# Questions at an arginine: a nanobody against a FeoA-like domain

Q: What stands out on this target's surface?

A: An arginine on a strand, followed directly by a tyrosine, an alanine and a phenylalanine: a positive charge at the edge of a greasy patch. The target is the ferrous iron transporter FeoA-like domain-containing protein from Thermodesulfobacteriota, and the binder is a nanobody. The structures here, and the direction of every binding change, are computer predictions that no measurement has confirmed. Whether any of these designs really binds is unknown.

Target sequence: MENTHHQHLPPAFPLAMATEGESVRIVSLRQGRKIQEKLLSMGIKVNDKIEVIHRQGKGAILIAKGSNRYAFGGGMALKIEVTREN

Starting nanobody: QVQLQESGGGLVQPGGSLRLSCAASGLGGSIYFMGWFRQAPGKEREFVAMINDSGDFTDYADSVKGRFTISRDNGKNTVYLQMDSLKPEDTAVYYCAAFLVIDGSSPPVEDTQSWGQGTQVTVSS

Structure prediction before any mutation:
Amino acid sequence: MENTHHQHLPPAFPLAMATEGESVRIVSLRQGRKIQEKLLSMGIKVNDKIEVIHRQGKGAILIAKGSNRYAFGGGMALKIEVTREN
Amino acid sequence: QVQLQESGGGLVQPGGSLRLSCAASGLGGSIYFMGWFRQAPGKEREFVAMINDSGDFTDYADSVKGRFTISRDNGKNTVYLQMDSLKPEDTAVYYCAAFLVIDGSSPPVEDTQSWGQGTQVTVSS
């Protein structure tokens, strides 16, 4: 029943658990509507491919989407679900 | 709210050098990263270089690796971009940026990214 579309989707996990250098695809923004709209206005949406550039203490994570860079706090990174994009 | 003041732009010949400075002022959350972006006329803004608060992490666009060096004063909110071996394709307005991450894992807000007014760099033979 699952995988009826020939897509191979690894299990989703929080962005907070991604490692430096990893490419991931956003599958869910588990946020309220205001925060989702703000992320979209910044150019971040479901299905975006991003690269984890750097992890810093206190759970902060720096990601890249093309030429753009974004820093998320650990709480935000826990609510962004991704899959590996190898 | 962080205020950013760039300086150091100008006109230079190909192969020349410039050093950009960006001083951050104003109080808010912790500044985790500072960096430089650039925009040429008719093109999208692109990443140039970034440095973290302690200075032990730097990142560069492929187009500038080996030619540009980002640095900062330890414990201060001033970053520098040393630009060597400049090429005509480096011509752009260079913007300083500061990225705050508020302790306690706050969601992104509009003022977690601050931008300077830009400084023009022109490389012309």

Q: How does the starting design meet that arginine?

A: Binder residues are numbered straight along the chain shown, not by an antibody scheme. The arginine is the target's R69. In the starting model the binder's D59 forms a salt bridge with it, while F47, M50 and F99 pack against it. Nearby, the binder's F33 covers the target's H54, L62 and A71, F57 covers I53 and H54, Y32 rests on Q56 and A60, and N52 and D53 hydrogen-bond to Q56. Each trial swaps two binder residues in the best design so far.

## Trial 1: F33Y and D59I

Q: Does pairing F33Y in CDR1 with D59I in CDR2 reduce the binder's predicted affinity for the target?

A: Yes, it reduces it by a large margin, so the starting design stays the best so far. F33 packs on the target's H54, L62 and A71, and D59 pairs with R69. With both swaps the model finds no binding pose it trusts, so the new contacts can't be read. A likely factor is that isoleucine has no charge to offer R69, but the trial doesn't separate the two swaps.

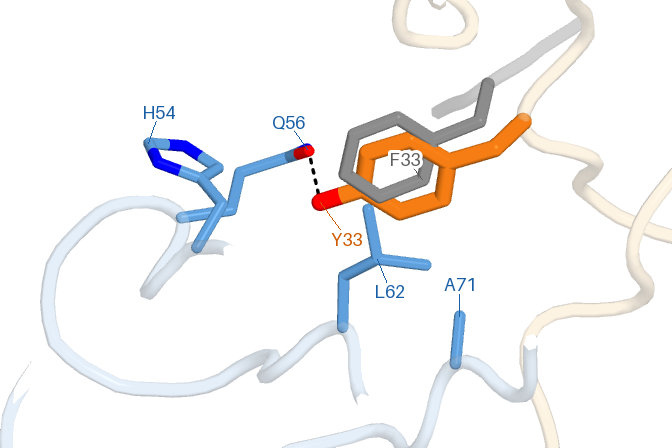
Close-up of F33Y, with the old side chain in gray, the new one in orange and the target's H54, Q56, L62 and A71 in blue. These views use one predicted model apiece and draw its polar contacts as dashes; the discussion ignores those that don't recur across predictions.

## Trial 2: F33I and D53F

Q: Weaker or stronger, by prediction: the binder with F33I in CDR1 and D53F in CDR2?

A: Weaker, and the starting design is kept. F33 lies over H54, L62 and A71, while D53 hydrogen-bonds to the target's Q56. The modelled pose of the double variant is not reliable enough to show what replaces them. Phenylalanine's side chain can't hydrogen-bond to Q56 as aspartate does, which may contribute. Isoleucine also gives up the aromatic ring at 33, and the two effects can't be told apart.

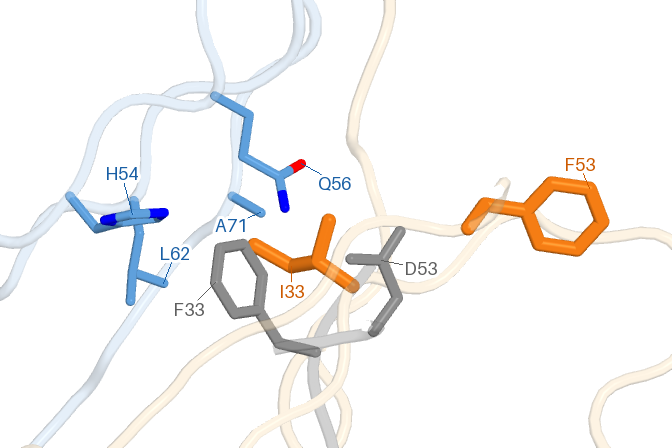
Close-up of F33I and D53F beside the target's H54, Q56, L62 and A71.

## Trial 3: Y32F and M50W

Q: Do Y32F in CDR1 and M50W in CDR2 leave predicted binding intact?

A: No, they impair it badly, and the starting design remains the reference. Y32 packs on the target's Q56 and A60, and M50 packs on L62 and R69. No trustworthy pose comes back for the variant. Tryptophan is much bulkier than methionine, so crowding at position 50 is a reasonable suspicion, though Y32F came along with it and can't be cleared.

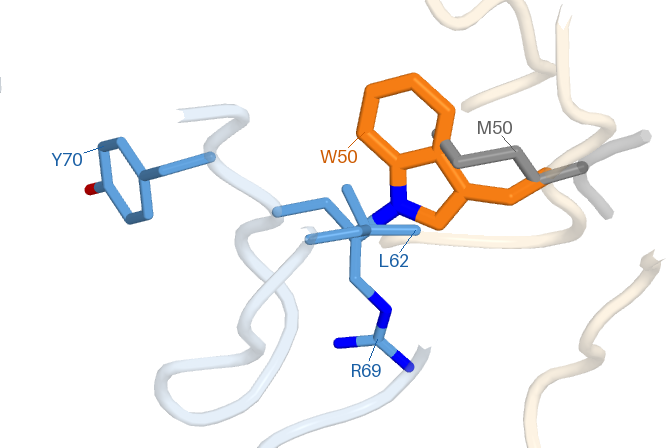
Close-up of M50W beside the target's L62, R69 and Y70.

## Trial 4: F57S and S105L

Q: Does combining F57S in CDR2 with S105L in CDR3 reduce the binder's predicted affinity for the target?

A: Yes, it reduces it, and the best design so far doesn't change. F57 packs on the target's I53 and H54, whereas S105 has no lasting contact there. The variant's pose is too uncertain to interpret. Serine is small and polar, so it probably can't cover I53 as a phenylalanine does. The part played by S105L stays open.

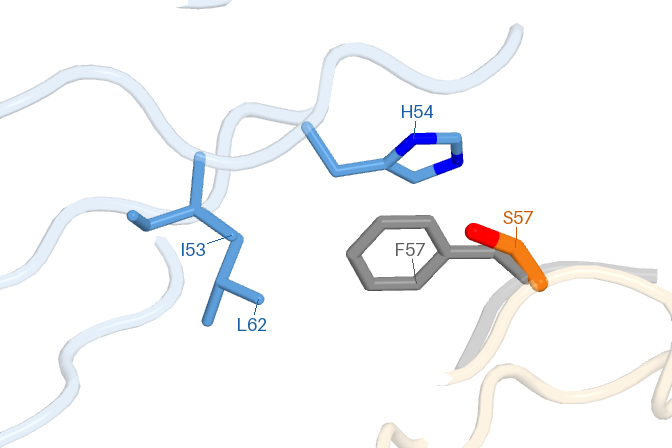
Close-up of F57S, laid onto the earlier design's pose, with the target's I53, H54 and L62.

## Trial 5: Y32L and S105R

Q: Weaker or stronger, by prediction: the binder with Y32L in CDR1 and S105R in CDR3?

A: Neither; it comes out about level, and the starting design is retained. Y32 sits against Q56 and A60. In its place L32 makes only light contact with the target's G57, K58 and A60, and position 105 reaches nothing steadily before or after. The whole pose moves: F33 picks up Q56 and F99 picks up A71, while M50 lets go of R69. These gains and losses may roughly cancel.

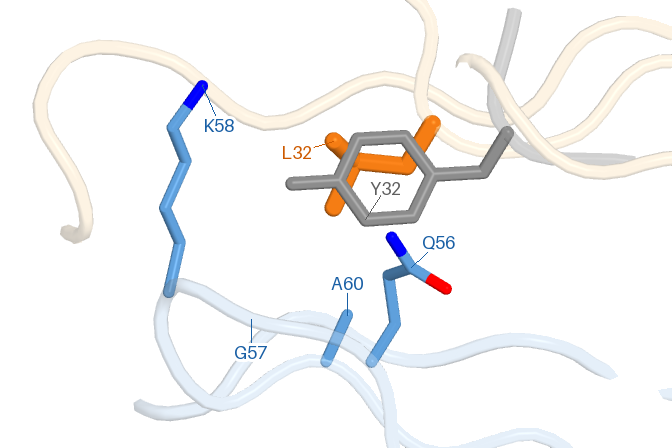
Close-up of Y32L beside the target's Q56, G57, K58 and A60.

## Trial 6: F33Y and G104A

Q: Do F33Y in CDR1 and G104A in CDR3 leave binding intact in the prediction?

A: Yes, and they improve it; this pair is carried forward as the best design so far. Y33 still packs on the target's H54, L62 and A71, and now hydrogen-bonds to H54 too. A104 lightly touches Q31, I35 and M76, where G104 had no steady contact. Elsewhere N52 gains H54, and I102 gains Y70 and A71. Tyrosine plausibly helps by keeping the ring while adding a polar group, but G104A may share the credit. F33Y was also in trial 1's losing pair, which throws more suspicion on D59I there.

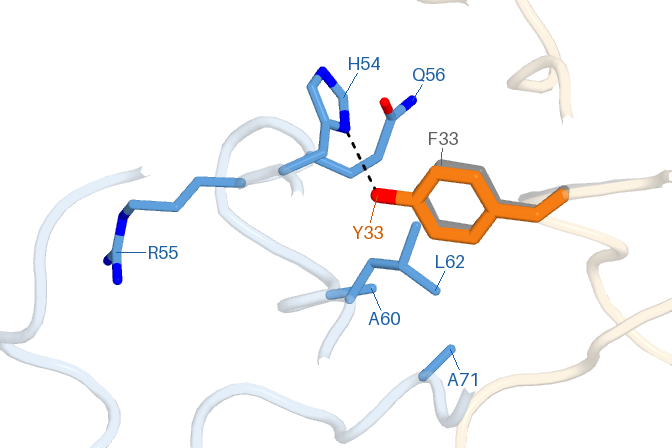
Close-up of F33Y beside the target's H54, R55, Q56, A60, L62 and A71.

## Trial 7: Y33E and L100D

Q: Does adding Y33E in CDR1 and L100D in CDR3 reduce the binder's predicted affinity for the target?

A: Yes, it reduces it sharply, and the trial 6 design stays in place. Y33 packs on H54, L62 and A71 and hydrogen-bonds to H54; L100 only grazes A71. The variant yields no dependable pose. Both swaps put a negative charge near nonpolar L62 and A71, a poor match that probably costs binding, though not in known shares.

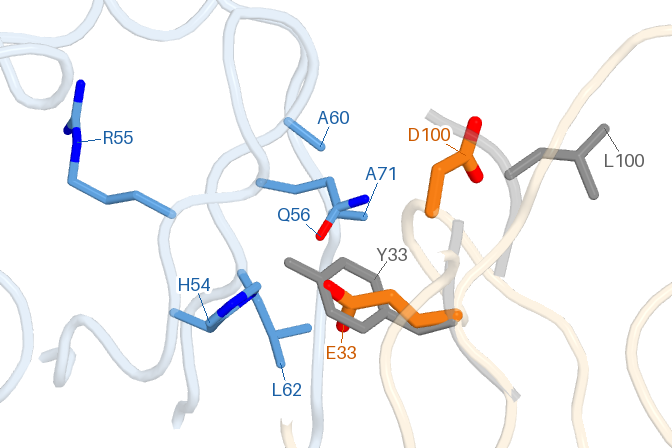
Close-up of Y33E and L100D, laid onto the earlier design's pose, with the target's H54, R55, Q56, A60, L62 and A71.

## Trial 8: Y33T and F57A

Q: Weaker or stronger, by prediction: the binder with Y33T in CDR1 and F57A in CDR2?

A: Weaker, so the trial 6 design is kept. T33 hydrogen-bonds to the target's Q56 but gives up H54, L62 and A71. F57 had packed on I53, H54 and L62; A57 makes only slight contact with the target's Q56 and G57. The pose shifts, bringing D59 to H54, F99 to L62 and Q113 to N68, but Y32 loses Q56 and A60, and F47 loses its backbone hydrogen bond to S67. Two aromatic rings replaced by small side chains probably leave too little nonpolar cover.

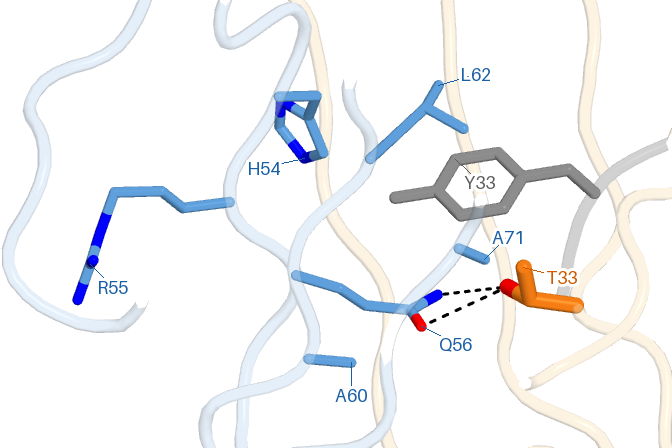
Close-up of Y33T beside the target's H54, R55, Q56, A60, L62 and A71.

## Trial 9: Y32I and D103F

Q: Do Y32I in CDR1 and D103F in CDR3 leave predicted binding intact?

A: No, they impair it, and the trial 6 design holds. I32 keeps Q56 but loses A60. D103 had lightly touched the target's K38, G73, G75 and M76, while F103 finds no steady partner. In the shifted pose Y33 gains Q56 and F99 gains A71, but F99 and M50 both leave R69, and F47's backbone hydrogen bond to S67 disappears. The lost grip on R69 may matter most, whichever swap set off the shift.

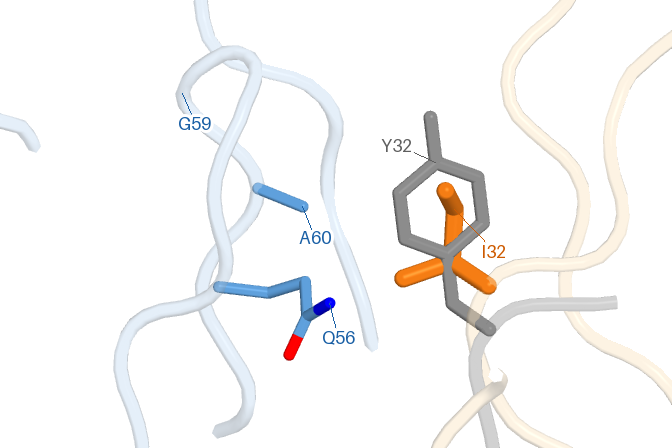
Close-up of Y32I beside the target's Q56, G59 and A60.

## Trial 10: Y33D and F57N

Q: Does bringing in Y33D in CDR1 and F57N in CDR2 reduce the binder's predicted affinity for the target?

A: Yes, it reduces it greatly, and the trial 6 design goes on unchanged. Y33 and F57 both pack on the target's H54 and L62, with Y33 also reaching A71 and F57 reaching I53. No pose for the variant is convincing. Aspartate and asparagine are smaller and more polar than the rings they replace, so they likely suit this nonpolar ground poorly.

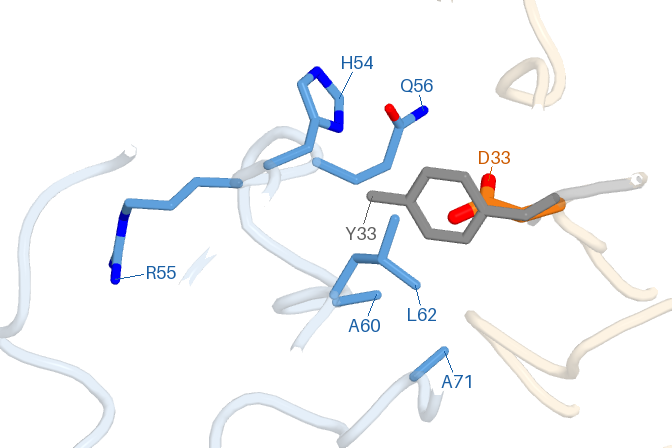
Close-up of Y33D, laid onto the earlier design's pose, with the target's H54, R55, Q56, A60, L62 and A71.

## Trial 11: Y32D and D53N

Q: Weaker or stronger, by prediction: the binder with Y32D in CDR1 and D53N in CDR2?

A: Weaker, and the trial 6 design stays ahead. Y32's packing on Q56 and A60 thins to slight contact from D32. D53's hydrogen bond to Q56 goes as well, leaving N53 just brushing it. F47 loses its backbone hydrogen bond to S67, and I102 loses A71. A charged aspartate is probably a poor partner for nonpolar A60, but D53N may be just as much to blame.

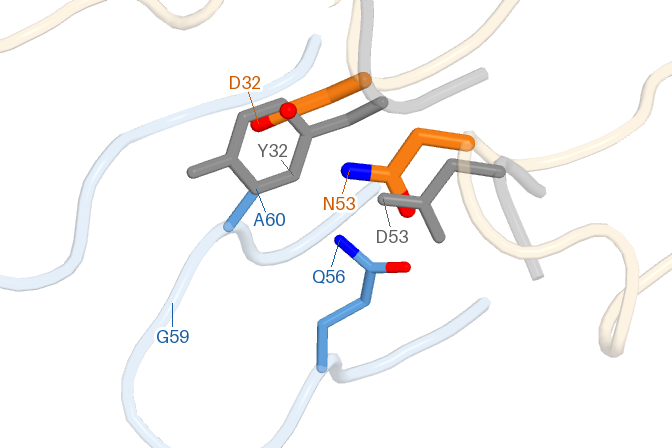
Close-up of Y32D and D53N beside the target's Q56, G59 and A60.

## Trial 12: F99L and D103I

Q: Do F99L and D103I, both in CDR3, leave binding intact in the prediction?

A: Yes, essentially untouched, though without a gain the trial 6 design is retained. L99 still packs on the target's R69, as F99 did. I103 lightly touches M76 but no longer K38, G73 or G75. V101 gains F72 and Q113 gains Y70, while Y32 loses Q56 and A60 and F47 loses its backbone hydrogen bond to S67. Leucine is nonpolar like phenylalanine, which may be enough at position 99.

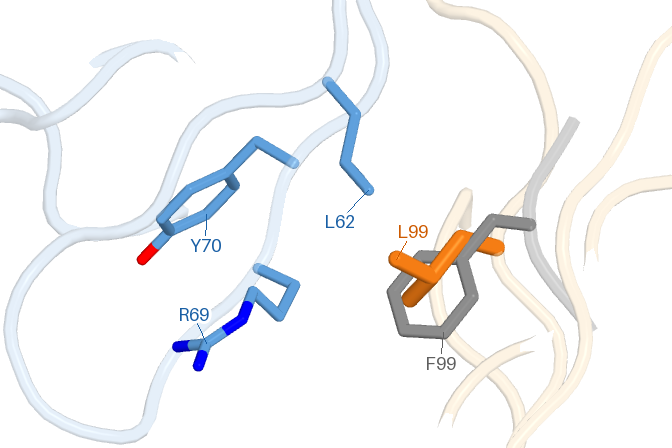
Close-up of F99L beside the target's L62, R69 and Y70.

## Trial 13: V101P and P107L

Q: Does joining V101P with P107L, both in CDR3, reduce the binder's predicted affinity for the target?

A: No, it raises it by a large margin, and the pair is carried forward as the best design so far. The contacts don't explain so big a gain. P101 lightly touches A71 and G73, whereas V101 also reached A60 and F72. P107 had grazed K38, and L107 has no steady contact. Y32 loses Q56. The one addition is a salt bridge between the binder's D53 and the target's K58, where opposite charges attract.

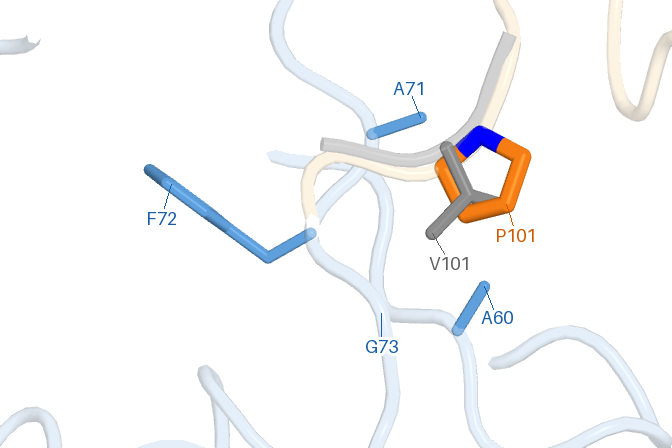
Close-up of V101P beside the target's A60, A71, F72 and G73.

## Trial 14: Y32M and I102M

Q: Weaker or stronger, by prediction: the binder with Y32M in CDR1 and I102M in CDR3?

A: Stronger, and both swaps are carried forward. M32 packs on Q56 and A60, where Y32 had packed on K58 and A60. M102 gains L39 and keeps M42, Y70, A71 and F72, though it leaves M76; its backbone hydrogen bonds with A71 and G73 persist. L107 now packs on L39 and M76. In exchange, D53 loses its salt bridge with K58 and V109 loses M42. Methionine's long, flexible, nonpolar side chain probably suits the greasy ground under position 102, but Y32M may contribute too.

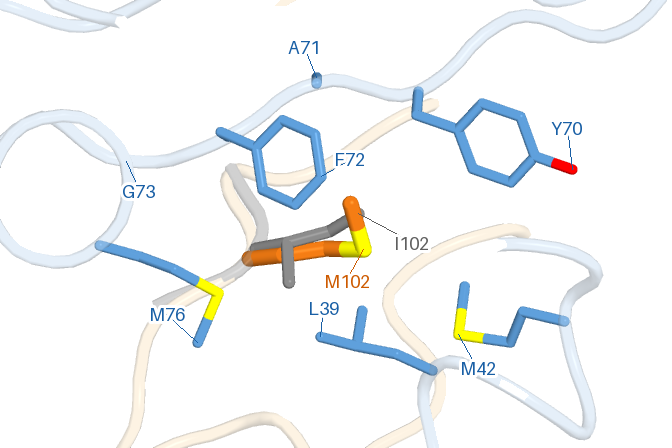
Close-up of I102M beside the target's L39, M42, Y70, A71, F72, G73 and M76.

## Trial 15: N52L and F57Y

Q: Do N52L and F57Y, both in CDR2, leave predicted binding intact?

A: No, they impair it severely, and the trial 14 design stays the best so far. N52 hydrogen-bonds to the target's Q56, and F57 packs on I53, H54 and L62. The variant has no pose worth reading. Leucine's side chain can't replace the hydrogen bond to Q56, a likely cost, but F57Y may also do harm.

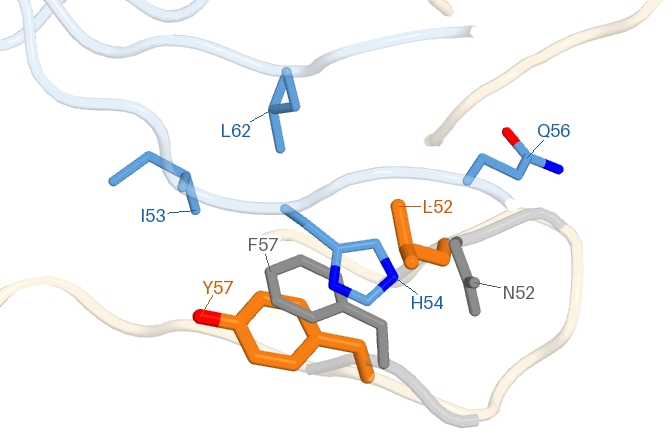
Close-up of F57Y and N52L beside the target's I53, H54, Q56 and L62.

## Trial 16: M102L and L107A

Q: Does placing M102L and L107A together in CDR3 reduce the binder's predicted affinity for the target?

A: Yes, it reduces it, and the trial 14 design is kept. L102 packs on L39, F72 and M76, giving up M42, Y70 and A71, though its backbone hydrogen bonds with A71 and G73 remain. L107 had packed on I35, K38, L39 and M76; A107 keeps only I35. Q113 also loses M42. Alanine's small side chain probably covers too little here, with M102L a possible second cause.

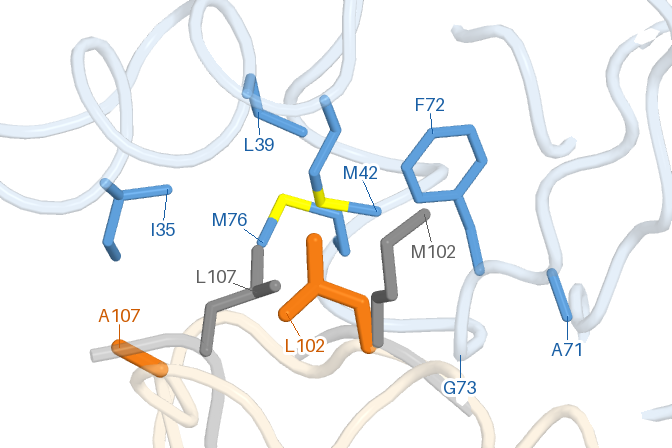
Close-up of M102L and L107A beside the target's I35, L39, M42, A71, F72, G73 and M76.

## Trial 17: F57M and D59Y

Q: Weaker or stronger, by prediction: the binder with F57M and D59Y, both in CDR2?

A: Weaker by a wide margin, so the trial 14 design stands. F57 packs on I53, H54 and L62, while D59 now only lightly touches I53 and R69. The variant's pose can't be trusted. Losing the negative charge near R69 may hurt, as may losing the ring at 57; the pair doesn't say which.

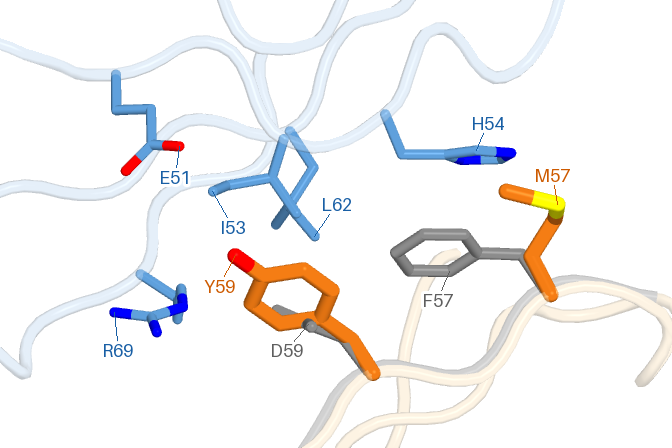
Close-up of F57M and D59Y, laid onto the earlier design's pose, with the target's E51, I53, H54, L62 and R69.

## The best design overall

Q: Which design finishes best?

A: The one from trial 14, predicted to bind far better than the start. It carries F33Y, G104A, V101P, P107L, Y32M and I102M.

Final nanobody: QVQLQESGGGLVQPGGSLRLSCAASGLGGSIMYMGWFRQAPGKEREFVAMINDSGDFTDYADSVKGRFTISRDNGKNTVYLQMDSLKPEDTAVYYCAAFLPMDASSLPVEDTQSWGQGTQVTVSS

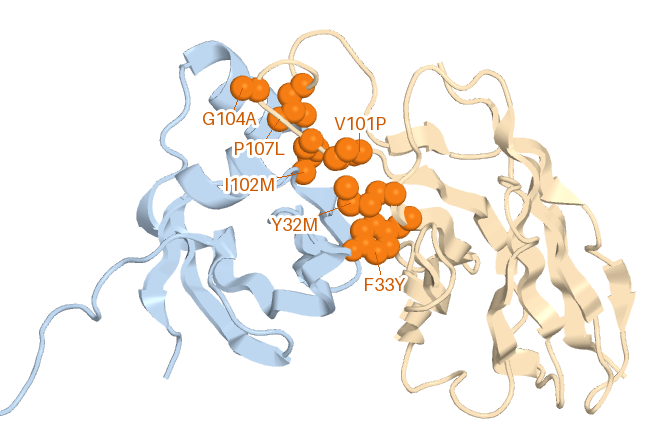
The whole final complex, with the target in pale blue, the binder in pale orange and the side chains that differ from the start as orange spheres.

## What this target wants

Q: Which binder positions carry the interface, and what does each need?

A: The predictions favor an aromatic ring at 33, ideally tyrosine, over H54, L62 and A71; isoleucine, threonine, glutamate and aspartate all came in losing pairs. They favor phenylalanine at 57, over I53, H54 and L62, since all five replacements also lost, each with a partner swap. Position 102 favors methionine on the patch from L39 to F72, and 107 favors leucine beside it. Position 32 accepts methionine; leucine was neutral in its pair, while isoleucine, phenylalanine and aspartate sat in losing ones.

Q: What about the polar spots and R69?

A: N52 and D53 are best kept for their hydrogen bonds to Q56. Aspartate is favored at 59, near R69, as both uncharged replacements came in steep losses. F47, M50 and F99 also pack on R69, and leucine seems tolerable at 99.

Q: What is best avoided?

A: The predictions disfavor acidic side chains at 33 and small ones at 57, and they advise caution with tryptophan at 50 and alanine at 107. Because swaps always came in pairs, these are leanings for single positions, not proofs.